# Side-chain replacements in a nanobody designed against a YdhG-like protein

The target is a bacterial YdhG-like domain-containing protein.

Target sequence: MTSSPLPDIVVPAYDKYPAAIREKLLNLREMILDTAASIPAVGPIEEALKWGQPSFLTAKSKSGTTIRIDQVRENQGQYALYVHCQTNLLDQFRELYPTEFTYSGNRAILFNEKDNLATHALQHCISLALTYHLKKKQL

Starting nanobody, numbered sequentially along the chain: QVQLVESGGALVQPGGSLRLSCAASGFTGFILYDRWYRQAPGKEREWVAGMLNVIDLTSYEDSVKGRFTISRDDARNTVYLQMNSLKPEDTAVYYCNVKSLREYWGQGTQVTVSS

Predicted starting complex, target first:
């Protein structure tokens, strides 16, 4: 499997994670990038650090809202995907997938490194975030 | 095991209409994108129409805009291509393509438009 290269600006954040968490966060990164690549309207993703967290921006297209990922330092083995707290995305995620994920507040999906990942559901949630500002067209 | 089965291809006269279907079986996850492609003899496969399911956004190749319509029946897990005002240059094998975590292709259905 060929992974997308890490931009130099995010490498220090990934280098600081425990090895098992780093592997899981890199898997999330690949899912985010693969989902974005599957949606032409999203365009290129800019990767950056926001508060030290690997972040994924639709900076050119402005199609979506920023996704962030990070470990959860309070709970060993836990990591998270974050969306902007002022969106309604977690409400949508809870309605679609009430039992597939653990949610925290209005901004986070929580994962444990030992859990099976509901990958189809997660792809859907990522696609909602990446297209949050696109207007649907009705025929 | 995931299978895509196209149907509805036929021989029609110019100006006629056909509806192609693509039924997915063995699949239970979210489908990100439904697409139709076509390939005429001796030519490269070309994209025809697509639907981004997260926001129900449809798009079409210029030569089919206004004549073809992609749609989806979620209950039957089936995508359709309604083809109106058919022309001889629409003659091709039509393939459906589904993108989820992986990409899947059907075997194709033949559409022939001739007098």
């Amino acid at each position: 499997m060929t992974s997308s290269p890490l931009p130099d600006i995010v490498v220090p954040a990934y280098d600081k994670y425990p090895a098992a968490i780093r592997e899981k966060l890199l898997n999330l990164r690949e899912m985010i990038l693969d989902t974005a690549a599957s949606i032409p309207a999203v365009g290129p993703i800019e990767e950056a650090l926001k508060w030290g967290q690997p972040s994924f921006l639709t900076a050119k297209s402005k199609s979506g809202t920023t996704i962030r990922i990070d470990q959860v330092r309070e709970n060993q083995g836990q990591y998270a995907l974050y969306v902007h707290c002022q969106t309604n995305l977690l409400d949508q995620f809870r309605e679609l997938y009430p039992t597939e994920f653990t949610y925290s507040g209005n901004r986070a999906i929580l994962f444990n490194e030992k859990d099976n990942l509901a990958t189809h559901a997660l792809q859907h949630c990522i696609s909602l975030a990446l297209t949050y500002h696109l207007k649907k067209k009705q025929l | 095991q995931v299978q895509l089965v196209e149907s509805g291809g036929a021989l029609v006269q110019p100006g006629g209409s056909l509806r192609l279907s693509c039924a997915a079986s063995g699949f239970t996850g979210f489908i990100l994108y439904d697409r139709w492609y076509r390939q005429a003899p001796g030519k490269e496969r070309e994209w025809v129409a697509g639907m981004l399911n997260v926001i129900d956004l449809t798009s079409y190749e210029d030569s089919v805009k206004g004549r073809f319509t992609i749609s989806r029946d979620d209950a039957r897990n089936t995508v359709y291509l309604q083809m109106n005002s058919l022309k001889p240059e629409d003659t091709a094998v039509y393939y459906c393509n589904v993108k989820s975590l992986r990409e899947y292709w059907g075997q194709g259905t033949q559409v022939t438009v001739s007098s």

All structures and binding effects described here are predicted by computation rather than measured experimentally.

## The CDR2 and CDR3 contacts

The first round combines I55V, K99G and L101F, and ranks far worse than the starting design. There, the binder's Ile55 lies against target Leu134, Lys99 grazes target Ser38, and Leu101 rests on target Thr119, His120 and Gln123. The variant has no reliable modelled pose, and no single replacement can be blamed.

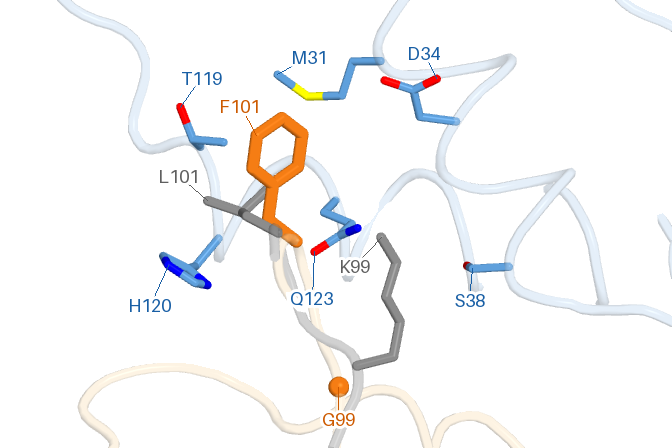
L101F and K99G near target Asp34, Ser38, Thr119, His120 and Gln123, with old side chains in gray, new ones in orange and target residues in blue. Throughout, dashed lines are the polar contacts of just the one model drawn; the text counts only contacts that most of the models share.

L52V, in round 2, is expected to enhance affinity. Valine keeps leucine's hydrophobic contact with target Ile39. Elsewhere, binder Tyr33 leaves target Pro40, while binder Leu32 reaches target Thr35 and binder Lys99 forms a salt bridge with target Asp34. The shorter side chain may let the nanobody settle differently. This variant becomes the parent sequence, the baseline for subsequent replacements.

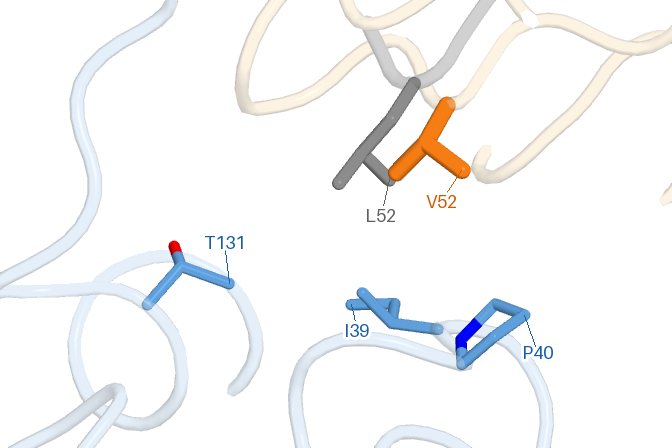
L52V beside target Ile39, Pro40 and Thr131.

Round 3 introduces L32K, Y33W and L57F, and ranks far worse, with no dependable pose. In the parent, Leu32 nestles among target Thr35, Ser38, Ile39 and Gln123, Tyr33 meets target Ser38, and Leu57 meets target Leu139. Either the added charge or the added bulk could be responsible.

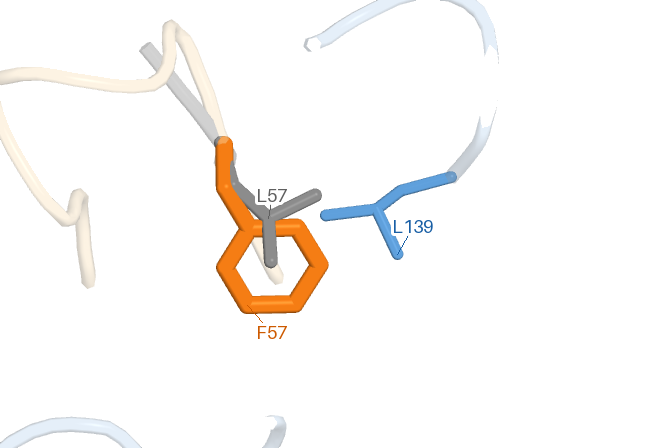
L57F near target Leu139, with the variant superimposed on the parent's pose.

In round 4, V54T is expected to reduce affinity sharply. The binder's Val54 sits against target Ser127, Leu128 and Thr131, whereas the threonine variant cannot be placed with confidence. Threonine has nearly valine's shape but exchanges a methyl for a hydroxyl, which suggests that this site needs a nonpolar surface.

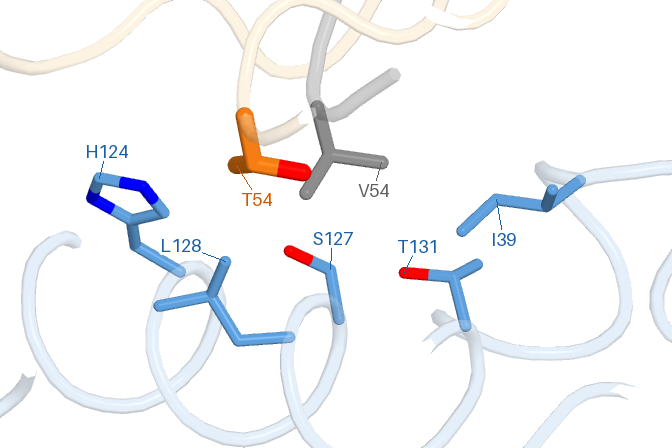
V54T among target Ile39, His124, Ser127, Leu128 and Thr131.

## CDR1 and the target's helical face

G29Y, Y33L and L101F together rank far worse in round 5. Binder Tyr29 only brushes target His120, as glycine did, and Leu33 retains little of tyrosine's contact with target Ser38. Binder Phe30 gains target His120, but Phe101 merely skims target Gln123, giving up leucine's packing there and on Thr119 and His120. The ring may fit this site poorly, although it is not tested alone.

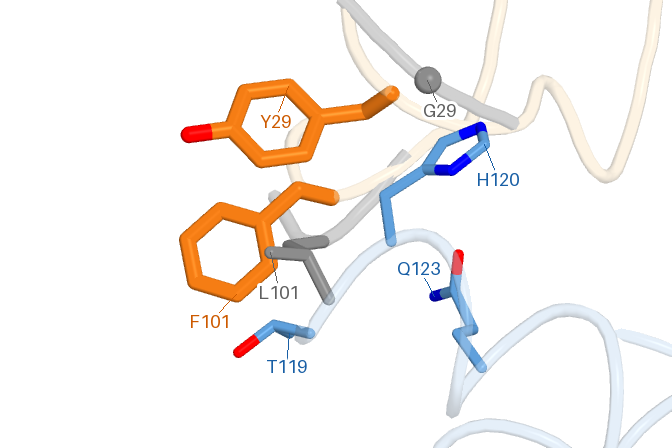
L101F and G29Y near target Thr119, His120 and Gln123.

Round 6 pairs F30L with R102Y, and a large reduction in affinity is expected. The parent's Phe30 lies on target His124, while its Arg102 has no consistent partner. Removing a ring-to-ring contact is a plausible cause, but no trustworthy pose is available to check this.

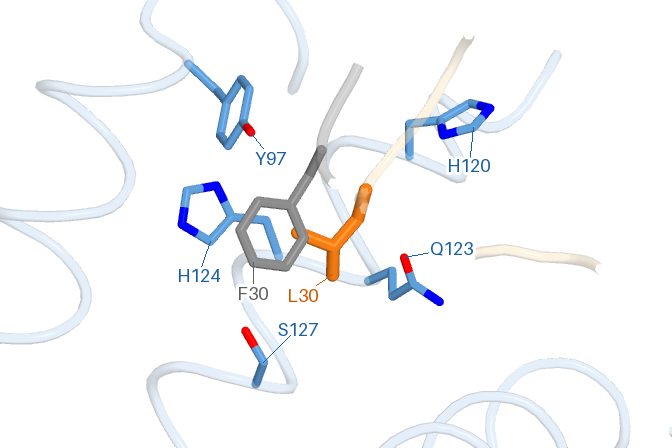
F30L near target Tyr97, His120 and His124, with the variant overlaid on the parent's pose.

With Y33N and L57R, round 7 ranks better. Where the binder's tyrosine leaned on target Ser38, Asn33 hydrogen-bonds to that residue's backbone, a role that suits a short amide. Binder Arg57 gives up leucine's contact with target Leu139 and only grazes target Ala41 and Leu134. The hydrogen bond is the likelier benefit, though the effects are not separated. Both replacements enter the parent sequence.

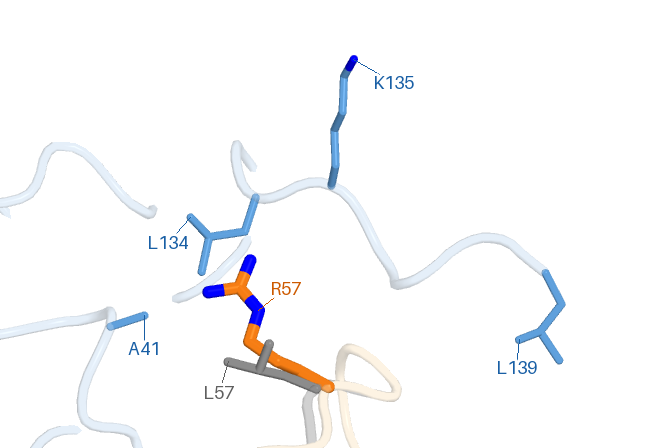
L57R near target Ala41, Leu134, Lys135 and Leu139.

## CDR2 and the target's C-terminal loop

Round 8 tests I55P, which is expected to reduce affinity greatly. The binder's Ile55 covers target Thr131 and Leu134, and no convincing pose emerges with proline. Proline offers less hydrophobic reach, restricts the backbone and lacks an amide hydrogen, any of which could disturb CDR2.

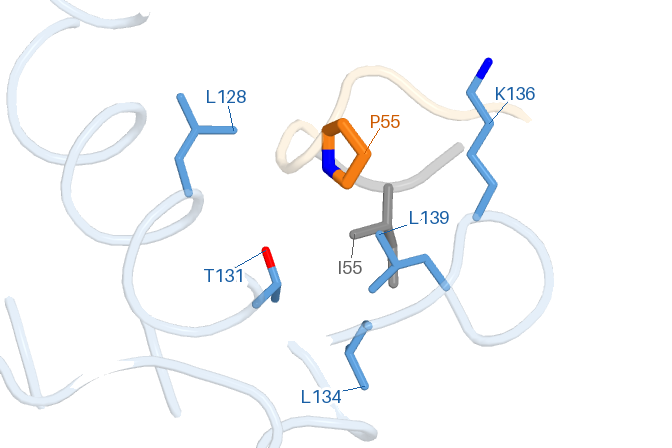
I55P beside target Leu128, Thr131 and Leu134.

D56L, R57E and L101V are together expected to enhance affinity in round 9. Binder Leu56 and Glu57 both settle against target Lys137, improving on the glancing contacts of their predecessors. Lysine's long hydrocarbon stem can accommodate leucine, and glutamate may suit this lysine-rich loop, although no salt bridge appears. Binder Val101 keeps target Thr119 and His120 and meets Gln123 through a backbone hydrogen bond, while binder Lys99 loses its packing on target Ser38. The three replacements join the parent sequence, their individual contributions unresolved.

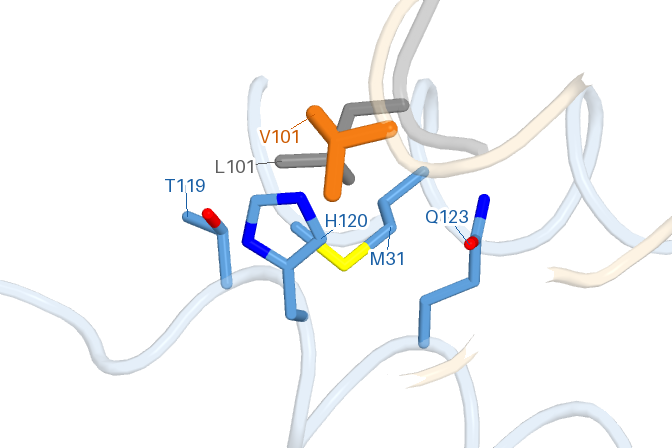
L101V beside target Thr119, His120 and Gln123.

## Contacts across the three binding loops

Round 10, comprising F30Y, N33R and L56Y, ranks far worse. Binder Tyr30 keeps target His124 and adds His120 and Gln123, the latter with a backbone hydrogen bond. Binder Tyr56 spreads from target Lys137 to Lys136 and Leu139, and Val54 gains target Thr131. However, binder Arg33 lacks the hydrogen bond to target Ser38, Leu32 loses target Ile39 and Gln123, and Val101 loses target Thr119. The new contacts apparently fail to compensate.

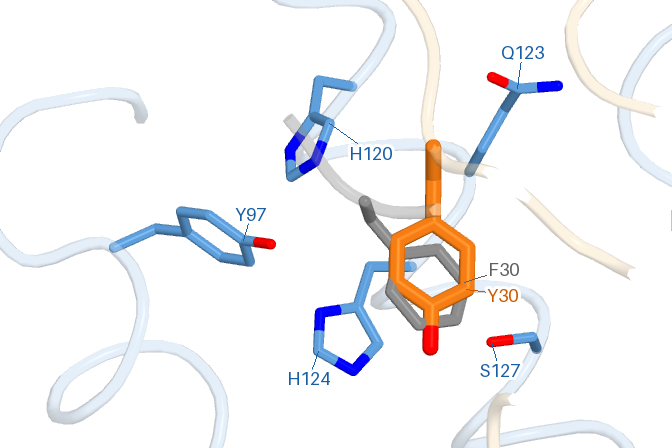
F30Y near target His120, Gln123 and His124.

Affinity is expected to fall steeply with F27V, I55K and K99G in round 11, which yields no reliable pose. The parent's Phe27 has only marginal contact with target His120, but its Ile55 covers target Thr131 and Leu134 and pairs backbone to backbone with target Lys137. Lysine here would bring positive charge to a lysine-rich loop, while glycine at 99 removes the salt bridge to target Asp34. Either could be costly.

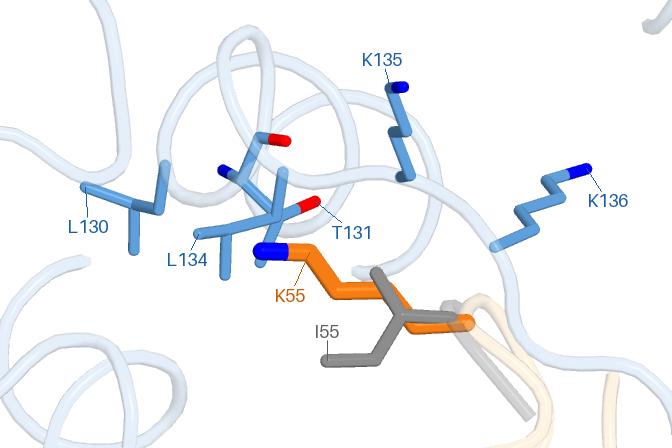
I55K near target Thr131, Leu134, Lys135 and Lys136, with the variant placed on the parent's pose.

F30A and R35F rank far worse in round 12, and the binding geometry becomes uncertain. Alanine cannot supply the ring that binder Phe30 lays on target His124. Binder Arg35 scarcely reaches target Ser38, so any effect of replacing it may be indirect.

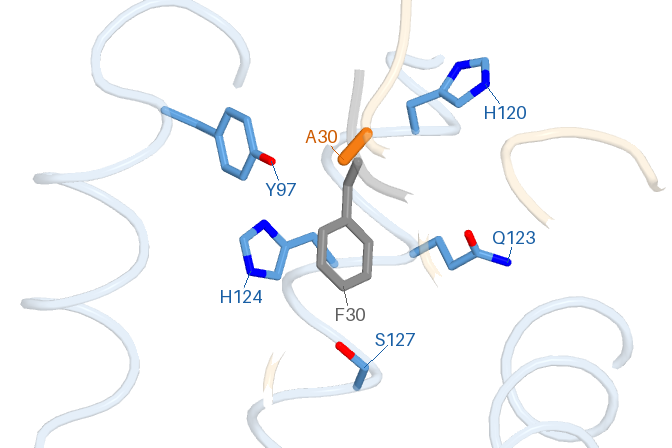
F30A near target His120 and His124, with the variant superimposed on the parent's pose.

Round 13 combines R35Y, I55P and K99F, and is expected to reduce affinity markedly. No credible pose is found. Proline at binder position 55 is already unfavorable alone, and Phe99 cannot form a salt bridge with target Asp34, so little can be learned about binder Tyr35.

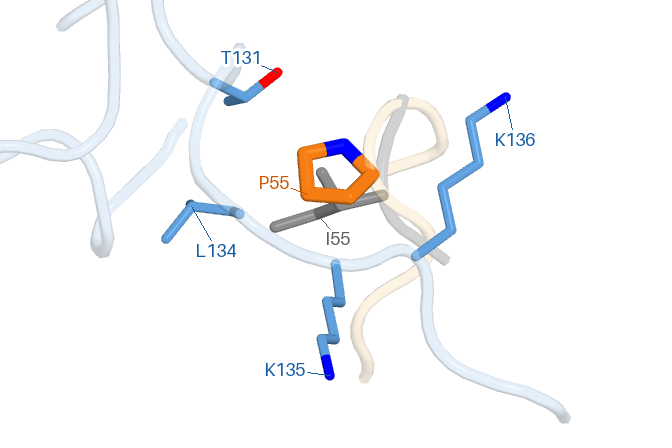
I55P near target Thr131 and Leu134, with the variant overlaid on the parent's pose.

In round 14, F30L, L56I and S100D rank far worse. Binder Leu30 still meets target His124, and Asp100 preserves serine's backbone hydrogen bond to target Gln123. Binder Ile56 shifts from target Lys137 to Lys135, while Val54 gains a backbone pairing with target Lys137. Binder Leu32 loses target Thr35 and Ser38, which may matter, but these shifts do not clearly explain so large a decline.

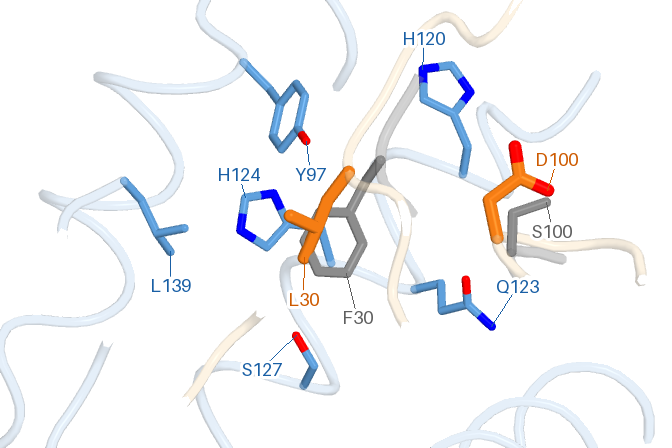
F30L and S100D near target His120, Gln123 and His124.

A large loss of affinity is expected from R35L and L56F in round 15. Neither new residue holds a stable contact, so the packing on target Lys137 goes, as does the light touch on target Ser38. Binder Ile55 also loses target Leu134, Lys99 its salt bridge, and Val101 its hydrogen bond to target Gln123, suggesting a broad disturbance.

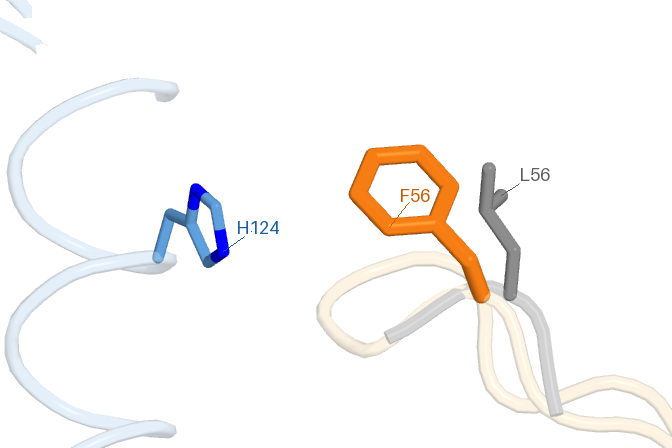
L56F near target His124, with the parent superimposed on the variant's pose.

## The sites around binder positions 32 and 57

Round 16 brings L32F and L56G, and ranks far worse. Binder Phe32 keeps leucine's partners, but Gly56 has no side chain to offer target Lys137. Although binder Phe30 gains target His120 and Gln123, Val52 leaves target Ile39, and both the Lys99 salt bridge and the Ser100 hydrogen bond disappear. The larger ring may displace its neighbors, or glycine may loosen CDR2.

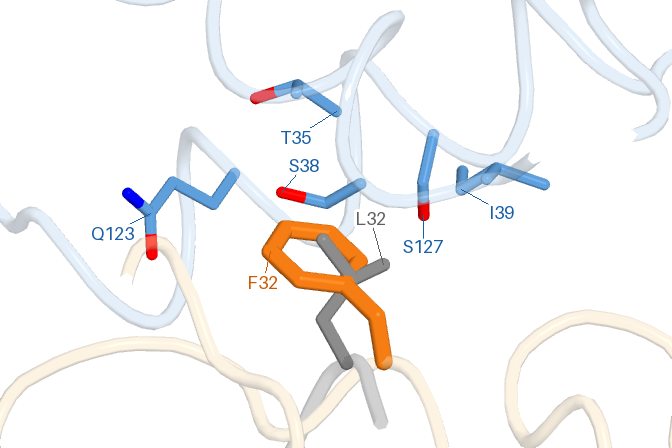
L32F among target Thr35, Ser38, Ile39 and Gln123.

L32K alone, in round 17, is expected to reduce affinity severely and leaves no dependable pose. The binder's leucine fits among target Thr35, Ser38, Ile39 and Gln123, an uncharged site that probably cannot compensate for burying lysine's charge. This replacement may therefore suffice to explain round 3.

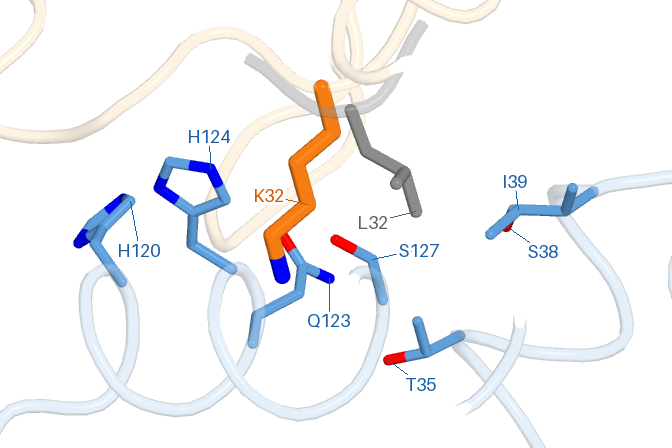
L32K among target Thr35, Ser38, Ile39 and Gln123, with the variant placed on the parent's pose.

E57Q and T58V, in round 18, are expected to leave affinity essentially unchanged. Binder Gln57 only brushes target Ala41 and Lys137, loosening glutamate's contact with the latter, and Val58 loses threonine's contact with target Leu139. These contacts seem dispensable, and the parent sequence is retained.

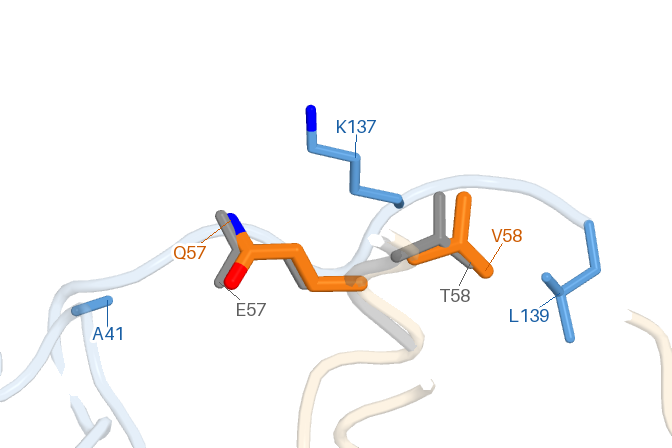
E57Q and T58V near target Ala41, Lys137 and Leu139.

## What the predictions favor

The best design comes from round 9 and carries Y33N, L52V, D56L, L57E and L101V relative to the start. It ranks far better than the starting nanobody, and its interface is predicted with confidence.

Its sequence is: QVQLVESGGALVQPGGSLRLSCAASGFTGFILNDRWYRQAPGKEREWVAGMVNVILETSYEDSVKGRFTISRDDARNTVYLQMNSLKPEDTAVYYCNVKSVREYWGQGTQVTVSS

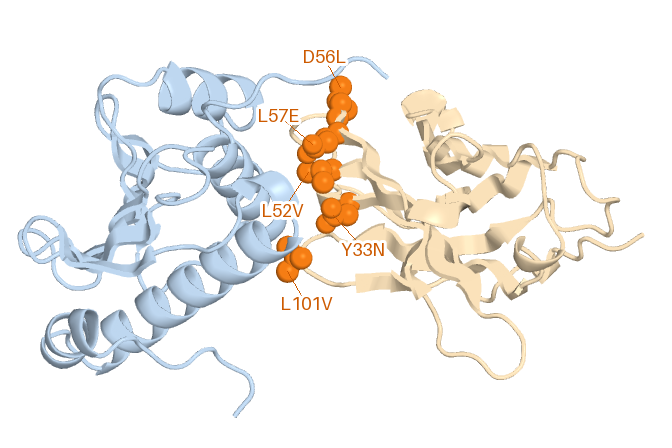
The final complex, with the target in pale blue, the binder in pale orange and side chains that differ from the start as orange spheres.

The predictions favor compact hydrophobic side chains at the center of the interface. The best-supported choices, each tested alone, are binder Leu32 and Val52 against target Ile39, Val54 against target Ser127 and Leu128, and Ile55 against target Thr131 and Leu134. Combined replacements give weaker support to binder Phe30 on target His124, Leu56 on target Lys137, and Val101 on target Thr119 and His120.

Polar contacts complete the predicted interface: binder Asn33 with the backbone of target Ser38, Lys99 with target Asp34, and backbone hydrogen bonds from binder positions 100 and 101 to target Gln123 and from position 55 to target Lys137. Binder positions 57 and 58 appear more tolerant.

The predictions argue against lysine at binder position 32, threonine at 54 and proline at 55. Aromatic residues at 35, 56 or 101, and removal of Phe30 or Lys99, also warrant caution, although these occur only alongside other replacements.